# Substitutions in a minibinder against a bacterial DUF4376 protein

The target was a bacterial DUF4376 domain-containing protein, and the binder was a 79-residue helical minibinder. All structures and binding outcomes described here were computed, not measured.

Target sequence: MSHVWTVQALDYAVSSGGKTNVVGTVHWRATKTQGDDIVEVYGTVGLADPGDTFIEWAKVTQADAIAWAKAALGSDEVTRLEASLDAQLTEKITPTTGSGRPWAA

Starting design: QSLEDVFAPPFSDSPDSPEARMRAARLAVADFREFKAAEPGVSEKVAREYVSSVLRTHGISEPDREALVDRVLEFLARQ

Computed backbone of the complex, before any changes:
């Protein structure tokens, strides 16, 4: 039961700081799964200028983008997001609230 | 069997364009491959929910989602 991070999209600047197609925003998704239950959170995060760590667009991997997103969010925010997934999954598996329309059951 | 072959046929009464469906399906196939690599034992129910969520994120409206989920997962099963 691990937290799985994937990338929905990268936004890039066509030209920035003398470099071409510089990734500036990561649209990330994080999920947690147990049995038949999955929960998710989705968000975006802006990246700092790459400096010496620039990777040209064609060579960017999902692992690169996830690492950038986690670094940009910071460890406290990553911890908070993953704890939120844990809490959401617990509630989904063992609900303490509900909603519905009894006449449309 | 190519993505174009699987997703090219028109959806009856579809609110999304064929181009939007094809783009979203391509993204969902790629996304699910990465997810499955990290979670190889996911259930069919989870796989369907994950693909559905990715399609929603890429703009596929609810009427098209269930059919497109089916097509995405059928394509992936044949790979």
């Amino acid at each position: 039961m691990s937290h799985v991070w994937t990338v929905q999209a990268l936004d890039y600047a066509v030209s920035s700081g003398g470099k071409t197609n510089v990734v500036g925003t990561v649209h990330w998704r994080a999920t947690k799964t147990q049995g038949d239950d999955i929960v998710e959170v989705y968000g975006t995060v802006g990246l700092a200028d790459p400096g010496d760590t620039f990777i040209e667009w064609a060579k960017v991997t999902q692992a690169d983008a996830i690492a950038w997103a986690k670094a940009a969010l910071g460890s406290d925010e990553v911890t908070r997001l993953e704890a939120s997934l844990d809490a959401q999954l617990t509630e989904k598996i063992t609900p303490t609230t509900g909603s519905g329309r009894p006449w449309a059951a | 069997q190519s993505l174009e072959d699987v997703f090219a046929p028109p959806f009856s009464d579809s609110p999304d364009s064929p181009e939007a469906r094809m783009r979203a399906a391509r993204l969902a196939v790629a996304d699910f491959r990465e997810f499955k690599a990290a979670e190889p034992g996911v259930s069919e129910k989870v796989a369907r929910e994950y693909v559905s969520s990715v399609l929603r994120t890429h703009g596929i409206s609810e009427p098209d989602r269930e059919a497109l989920v089916d097509r995405v997962l059928e394509f992936l099963a044949r790979q």

The binder laid its second and third helices across the target's strands. On helix 2, Asp31 and Glu34 hydrogen-bonded to target Thr6 and Gln62, respectively, while Phe35 and Ala38 rested against target Val4. On helix 3, Val46, Glu49 and Tyr50 joined Phe35 around target Ile38. Binder Glu49 also formed a salt bridge with target Lys92, and binder Ser53 and Thr57 hydrogen-bonded to target Arg29.

Each candidate was built on, and compared with, the parent sequence, meaning the best design up to that point.

## Candidate 1

Adding Ala25→Gly/Ala37→Arg/Val54→Trp to the binder was predicted to weaken binding. Neither helix 2 alanine had made a lasting contact, and Val54 had only grazed target Arg29. The variant could not be placed reliably, so its contacts offered no explanation. Glycine may have loosened the helix, or tryptophan may have crowded the interface.

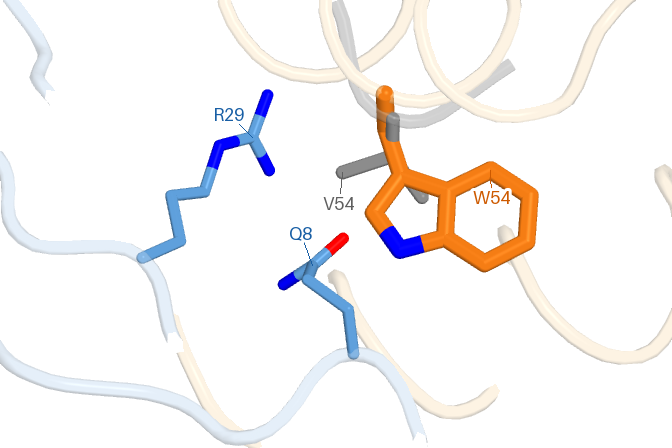
Val54→Trp near target Gln8 and Arg29, with the old side chain in gray, the new one in orange and target residues in blue. These views use one predicted model apiece and draw its polar contacts as dashes; a bond that most other predictions lack is treated as absent in the text.

## Candidate 2

For the Phe35→Arg/Glu39→Phe/Glu49→Asp variant, predicted affinity fell sharply relative to the parent sequence. No dependable binding mode emerged. Phe35 had covered target Val4 and Ile38, a nonpolar patch probably ill suited to arginine. The other substitutions put a hydrogen bond to target Ser2 and the salt bridge to target Lys92 at risk.

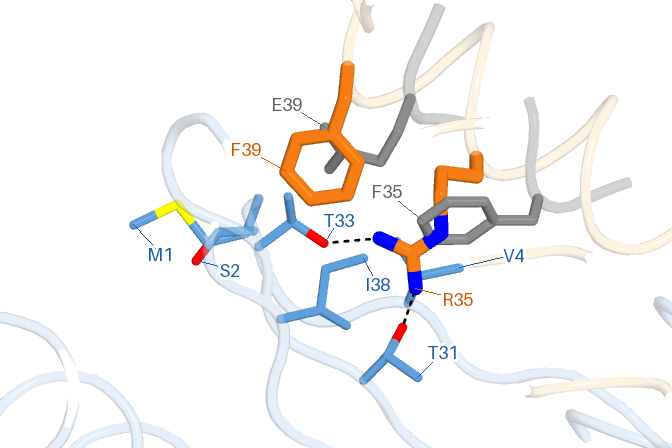
Phe35→Arg/Glu39→Phe beside target Ser2, Val4 and Ile38.

## Candidate 3

The Glu39→Ile/Val46→Arg/Tyr50→Asp mutant was expected to bind far less avidly than the parent sequence. Val46 and Tyr50 had both leaned on target Ile38, and burying charges there would likely be costly. The mutant's position on the target was too uncertain to confirm this.

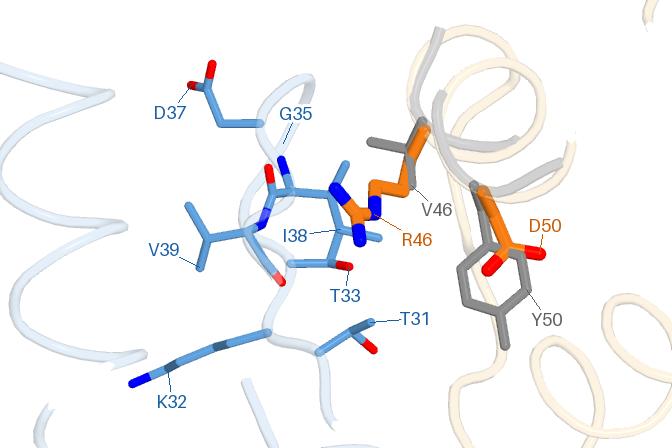
Val46→Arg/Tyr50→Asp, overlaid on the parent's pose, near target Thr31, Thr33 and Ile38.

## Candidate 4

With Ser43→Thr/Val54→Gln/Thr57→Tyr in place, the binder roughly matched the parent sequence in predicted binding. Thr43 kept the loop's hydrogen bond to target Asp36, Gln54 bonded to target Gln8 and Arg29, and Tyr57 bonded to target His27 instead of Arg29. Binder Glu39 and Tyr50 lost their bonds to target Ser2 and Thr6, perhaps offsetting the gains. The parent sequence was retained.

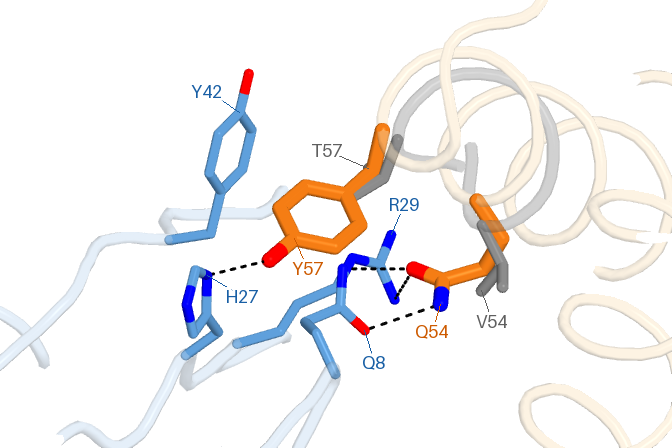
Val54→Gln/Thr57→Tyr among target Gln8, His27, Arg29 and Tyr42.

## Candidate 5

Introducing Val46→Thr/Thr57→Asp was predicted to make binding much weaker. On helix 3, Val46 had nestled against target Thr33 and Asp36 through Ile38, and Thr57 against target Gln8 and Tyr42. No reliable complex was obtained. Both replacements were more polar and may have been harder to strip of water on binding.

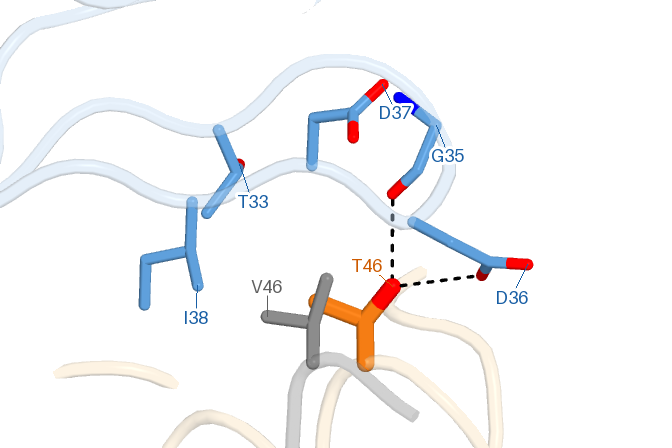
Val46→Thr beside target Thr33, Asp36, Asp37 and Ile38.

## Candidate 6

For Glu34→Val/Ala38→Gly, computed affinity fell below that of the parent sequence. Val34 touched target Thr6 and Gln62 but gave up the hydrogen bond to the latter. Gly38 made a backbone bond to target Ser2, and Asp31 gained a bond to target Gln8, yet binder positions 38 and 39 both lost contact with target Val4. Uncovering that valine, or glycine's weak helix preference, may have been responsible.

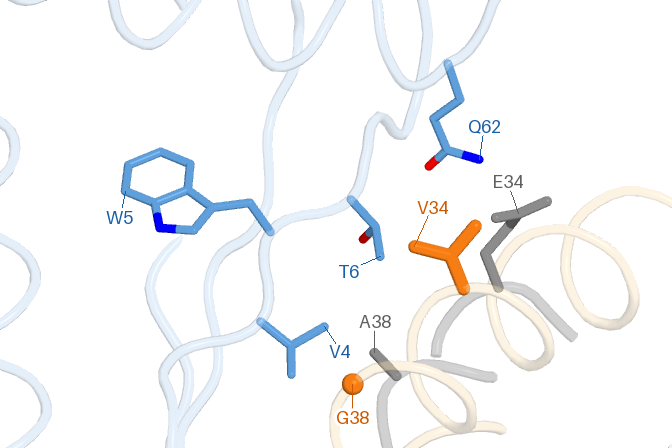
Glu34→Val/Ala38→Gly opposite target Val4, Thr6 and Gln62.

## Candidate 7

The Phe35→Leu/Glu39→Ile/Tyr50→His mutant was predicted to bind much less avidly than the parent sequence. Both aromatic residues flanking target Ile38 became smaller, and position 39 could no longer offer target Ser2 a side-chain hydrogen bond. An underfilled interface was plausible, though the model found no convincing arrangement to inspect.

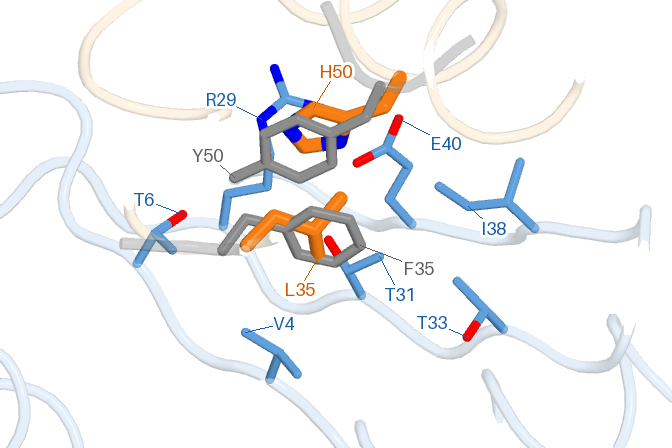
Phe35→Leu/Tyr50→His near target Val4, Thr6, Arg29 and Ile38.

## Candidate 8

With Phe35→Tyr/Val46→Ile in place, the binder was predicted to underperform the parent sequence. Tyr35 stayed on target Val4 and hydrogen-bonded to target Thr33, while Ile46 kept valine's partners. However, binder Tyr35 and Tyr50 no longer rested on target Ile38, suggesting that even a little added bulk disturbed this cluster.

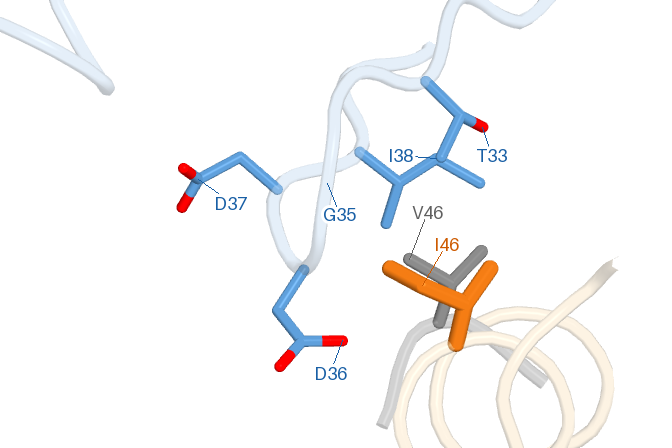
Val46→Ile next to target Thr33, Asp36 and Ile38.

## Candidate 9

Adding Asp31→Glu/Val54→Thr/His58→Gln was predicted to tighten binding. Asp31 had reached only target Thr6; Glu31, one methylene longer, hydrogen-bonded to target Thr6 and Gln8 and formed a salt bridge with target Arg29. Binder Thr54 and the Tyr50 backbone also bonded to that arginine, replacing Ser53 and Thr57. Gln58 let go of target Gln8 as binder Leu27 came into contact with it.

The richer polar network probably helped, although no substitution was tested alone. This candidate became the parent sequence.

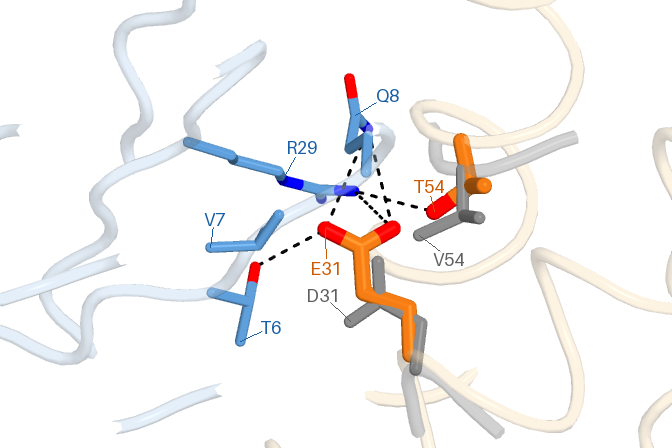
Asp31→Glu/Val54→Thr with target Thr6, Gln8 and Arg29.

## Candidate 10

For the Glu34→Asn/Tyr50→Trp/Thr57→Val variant, modelled affinity dropped relative to the new parent sequence. Asn34 and Val57 preserved the contacts with target Gln62 and Tyr42. Trp50 covered much the same surface as tyrosine but lacked its hydrogen bond to target Thr6 and its backbone bond to target Arg29. The larger ring may have fitted less well.

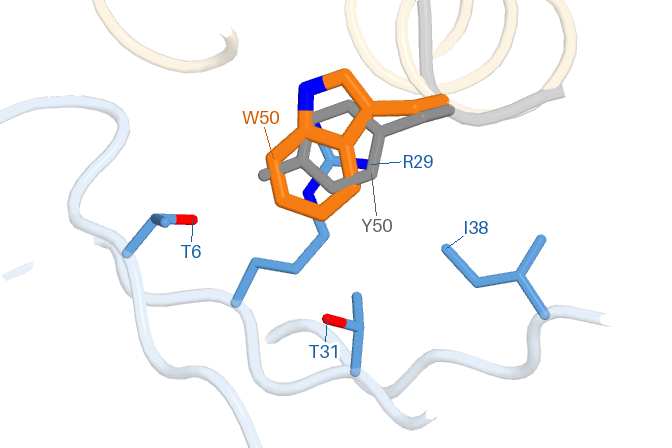
Tyr50→Trp against target Thr6, Arg29, Thr31 and Ile38.

## Candidate 11

The Glu34→Tyr/Glu39→Ile/Tyr50→Gln mutant was expected to bind far less avidly than the parent sequence. Tyr34 lost a hydrogen bond but lay along target Gln62, Ala63 and Ile66, and Ile39 remained against target Val4. Gln50 merely brushed target Arg29 and Ile38, making the missing aromatic ring the likeliest cause.

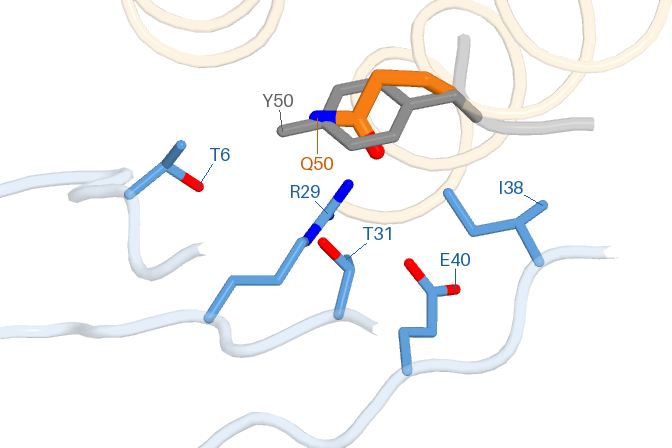
Tyr50→Gln near target Thr6, Arg29, Thr31 and Ile38.

## Candidate 12

With Leu27→Val/Glu34→Ile in place, the binder outperformed the parent sequence in the predictions. On helix 2, Val27 maintained contact with target Gln8, while Ile34 settled against target Thr6 and Gln62. Glutamate's hydrogen bond to that glutamine was replaced by one from the backbone of binder Ala30. Binder Thr57 gained a bond to target Gln8, though Glu39 slipped off target Val4.

The pair may have seated the helix more snugly. Both substitutions were carried forward into the parent sequence.

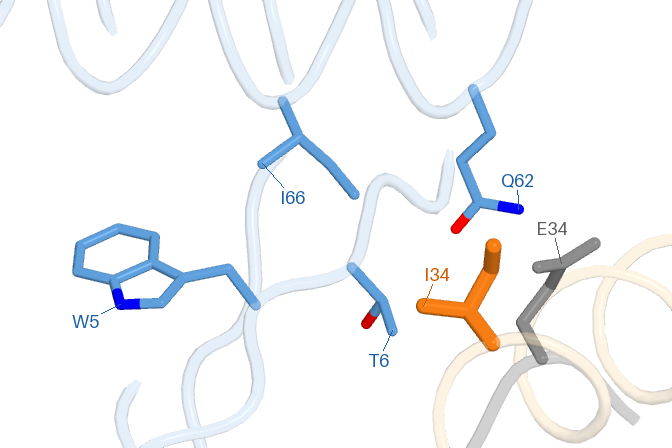
Glu34→Ile among target Trp5, Thr6, Gln62 and Ile66.

## Candidate 13

Adding Ile34→Leu/Tyr50→Phe/Gln58→Arg left predicted binding about the same. Leu34 contacted target Gln62 and Ile66 but not Thr6, and Arg58 leaned on target Gln8, to which Gln58 had hydrogen-bonded in this parent. Phe50 lost the bond to target Thr6 while keeping tyrosine's other contacts, suggesting that the ring mattered more than the hydroxyl. The parent sequence was unchanged.

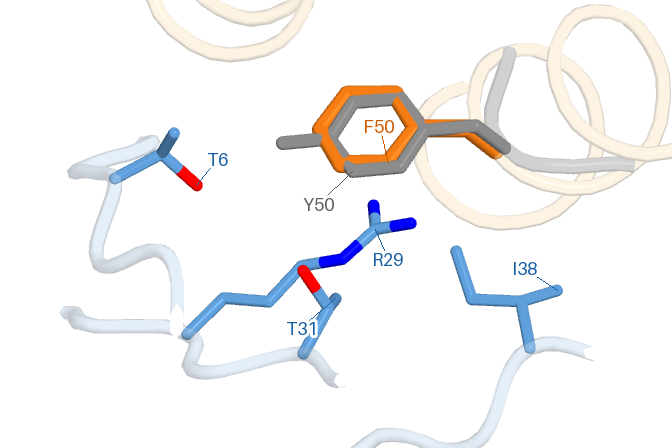
Tyr50→Phe beside target Thr6, Arg29, Thr31 and Ile38.

## Candidate 14

For Ala38→Leu/Glu49→Thr, predicted affinity fell steeply from that of the parent sequence. Leu38 and Thr49 still touched target Val4 and Ile38, respectively, but the salt bridge to target Lys92 was gone. Binder Ala30 and Lys45 also lost their hydrogen bonds to target Gln62 and Asp36. The missing charge, displacement by the bulkier leucine, or both could have been to blame.

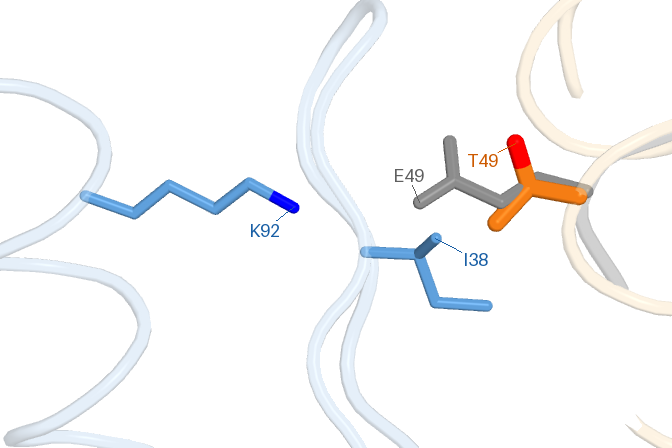
Glu49→Thr with target Ile38 and Lys92.

## Candidate 15

The Phe35→Leu/Tyr50→Arg mutant was predicted to bind much less avidly than the parent sequence. It removed both rings beside target Ile38 and introduced a positive charge near target Arg29. Poorer packing and repulsion were reasonable suspects, but no trustworthy binding geometry was found.

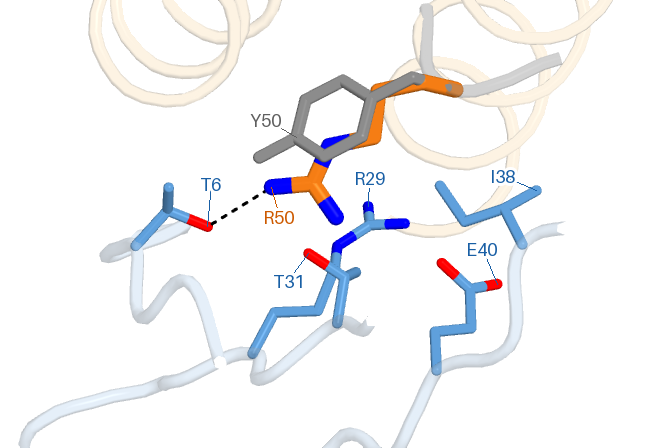
Tyr50→Arg near target Arg29, Ile38 and Glu40.

## Candidate 16

Carrying Lys45→Tyr/Glu49→Gln/Ser53→Thr, the binder was predicted to underperform the parent sequence by a wide margin. Along helix 3, Tyr45 touched target Asp36 without lysine's bond to its backbone, Gln49 disengaged from target Ile38 and Lys92, and Thr53 traded a bond to target Glu40 for contact with Arg29. These polar losses probably compounded one another.

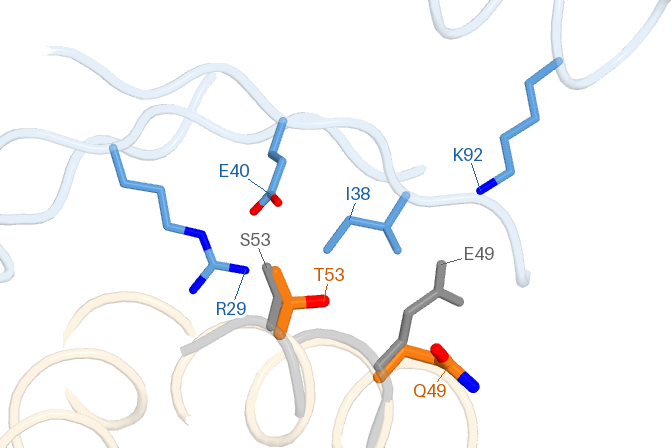
Glu49→Gln/Ser53→Thr opposite target Arg29, Ile38, Glu40 and Lys92.

## Candidate 17

Introducing Val46→Pro/Glu49→Asp was expected to weaken binding. Pro46 retained valine's contacts, although neighbouring Lys45 lost its bond to the backbone of target Asp36. Asp49 scarcely reached target Ile38 and made no bridge to target Lys92. Since the charge was conserved, side-chain length appeared to matter, though proline may also have contributed.

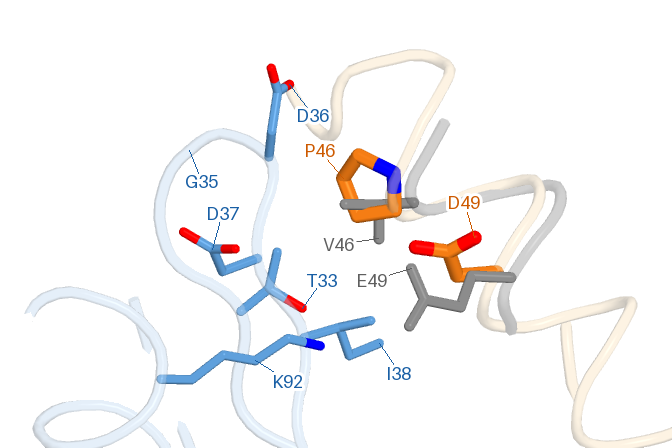
Val46→Pro/Glu49→Asp near target Thr33, Asp36, Ile38 and Lys92.

## Candidate 18

For the Ser12→Pro/Glu31→Val variant, computed affinity declined relative to the parent sequence. Binder loop position 12 had no persistent target contact before or after. Val31 touched only target Thr6, forfeiting the hydrogen bonds to target Thr6 and Gln8 and the salt bridge to Arg29. Binder Val27 and Thr57 also released target Gln8. Loss of this network was the more likely cause.

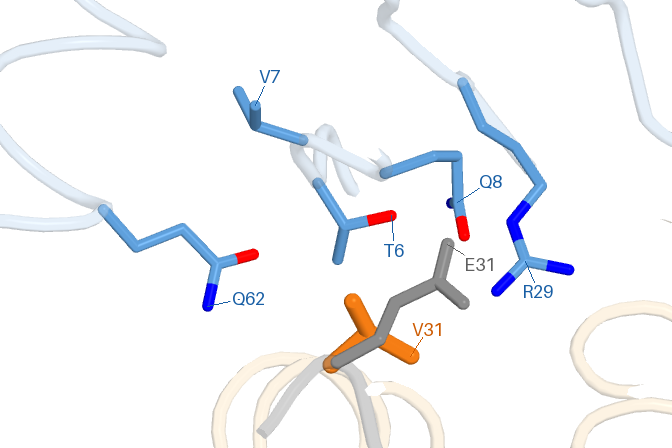
Glu31→Val beside target Thr6, Gln8 and Arg29.

## Candidate 19

The Glu31→Tyr/Glu39→Leu/Val42→Tyr mutant was predicted to bind far less avidly than the parent sequence. It removed the carboxylates that had engaged target Arg29 and Ser2, and enlarged a loop residue that had only skimmed target Thr33. Lost bonds or crowding may have contributed, but the mutant's placement remained unresolved.

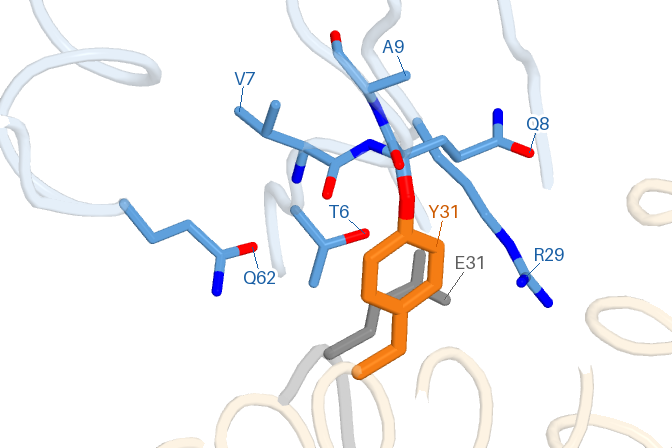
Glu31→Tyr near target Thr6, Gln8, Arg29 and Gln62.

## The final design

Candidate 12 was the best overall, with predicted binding far better than that of the starting design and a confidently modelled interface. It carried Leu27→Val/Asp31→Glu/Glu34→Ile/Val54→Thr/His58→Gln.

Final sequence: QSLEDVFAPPFSDSPDSPEARMRAARVAVAEFRIFKAAEPGVSEKVAREYVSSTLRTQGISEPDREALVDRVLEFLARQ

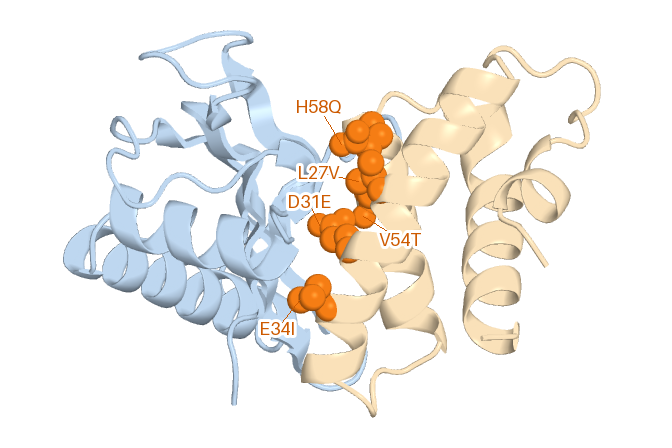
The final complex, with the target in pale blue, the binder in pale orange and side chains that differ from the start as orange spheres.

## What this target wants from a binder

Because substitutions came in groups, preferences at single positions remained inferences. The predictions favored a closely fitted nonpolar centre over target Val4 and Ile38, built from binder Phe35, a small Ala38, Val46 and a six-membered aromatic ring at position 50. Tyrosine served there, and phenylalanine appeared tolerated.

Around that centre, they favored long acidic side chains: binder Glu31 to reach target Thr6, Gln8 and Arg29, and binder Glu49 to reach target Lys92. Hydrogen bonds from binder Lys45, Ser53 and Thr54 to target Asp36, Glu40 and Arg29, respectively, supported the rim. Binder position 34 accepted an aliphatic side chain against target Gln62, with isoleucine favored alongside Val27.

The predictions argued against charge at binder positions 35, 46 and 50, against adding or removing bulk in the nonpolar centre beyond the Tyr50 hydroxyl, against glycine in helix 2, and against shortening or neutralizing binder Glu31 or Glu49.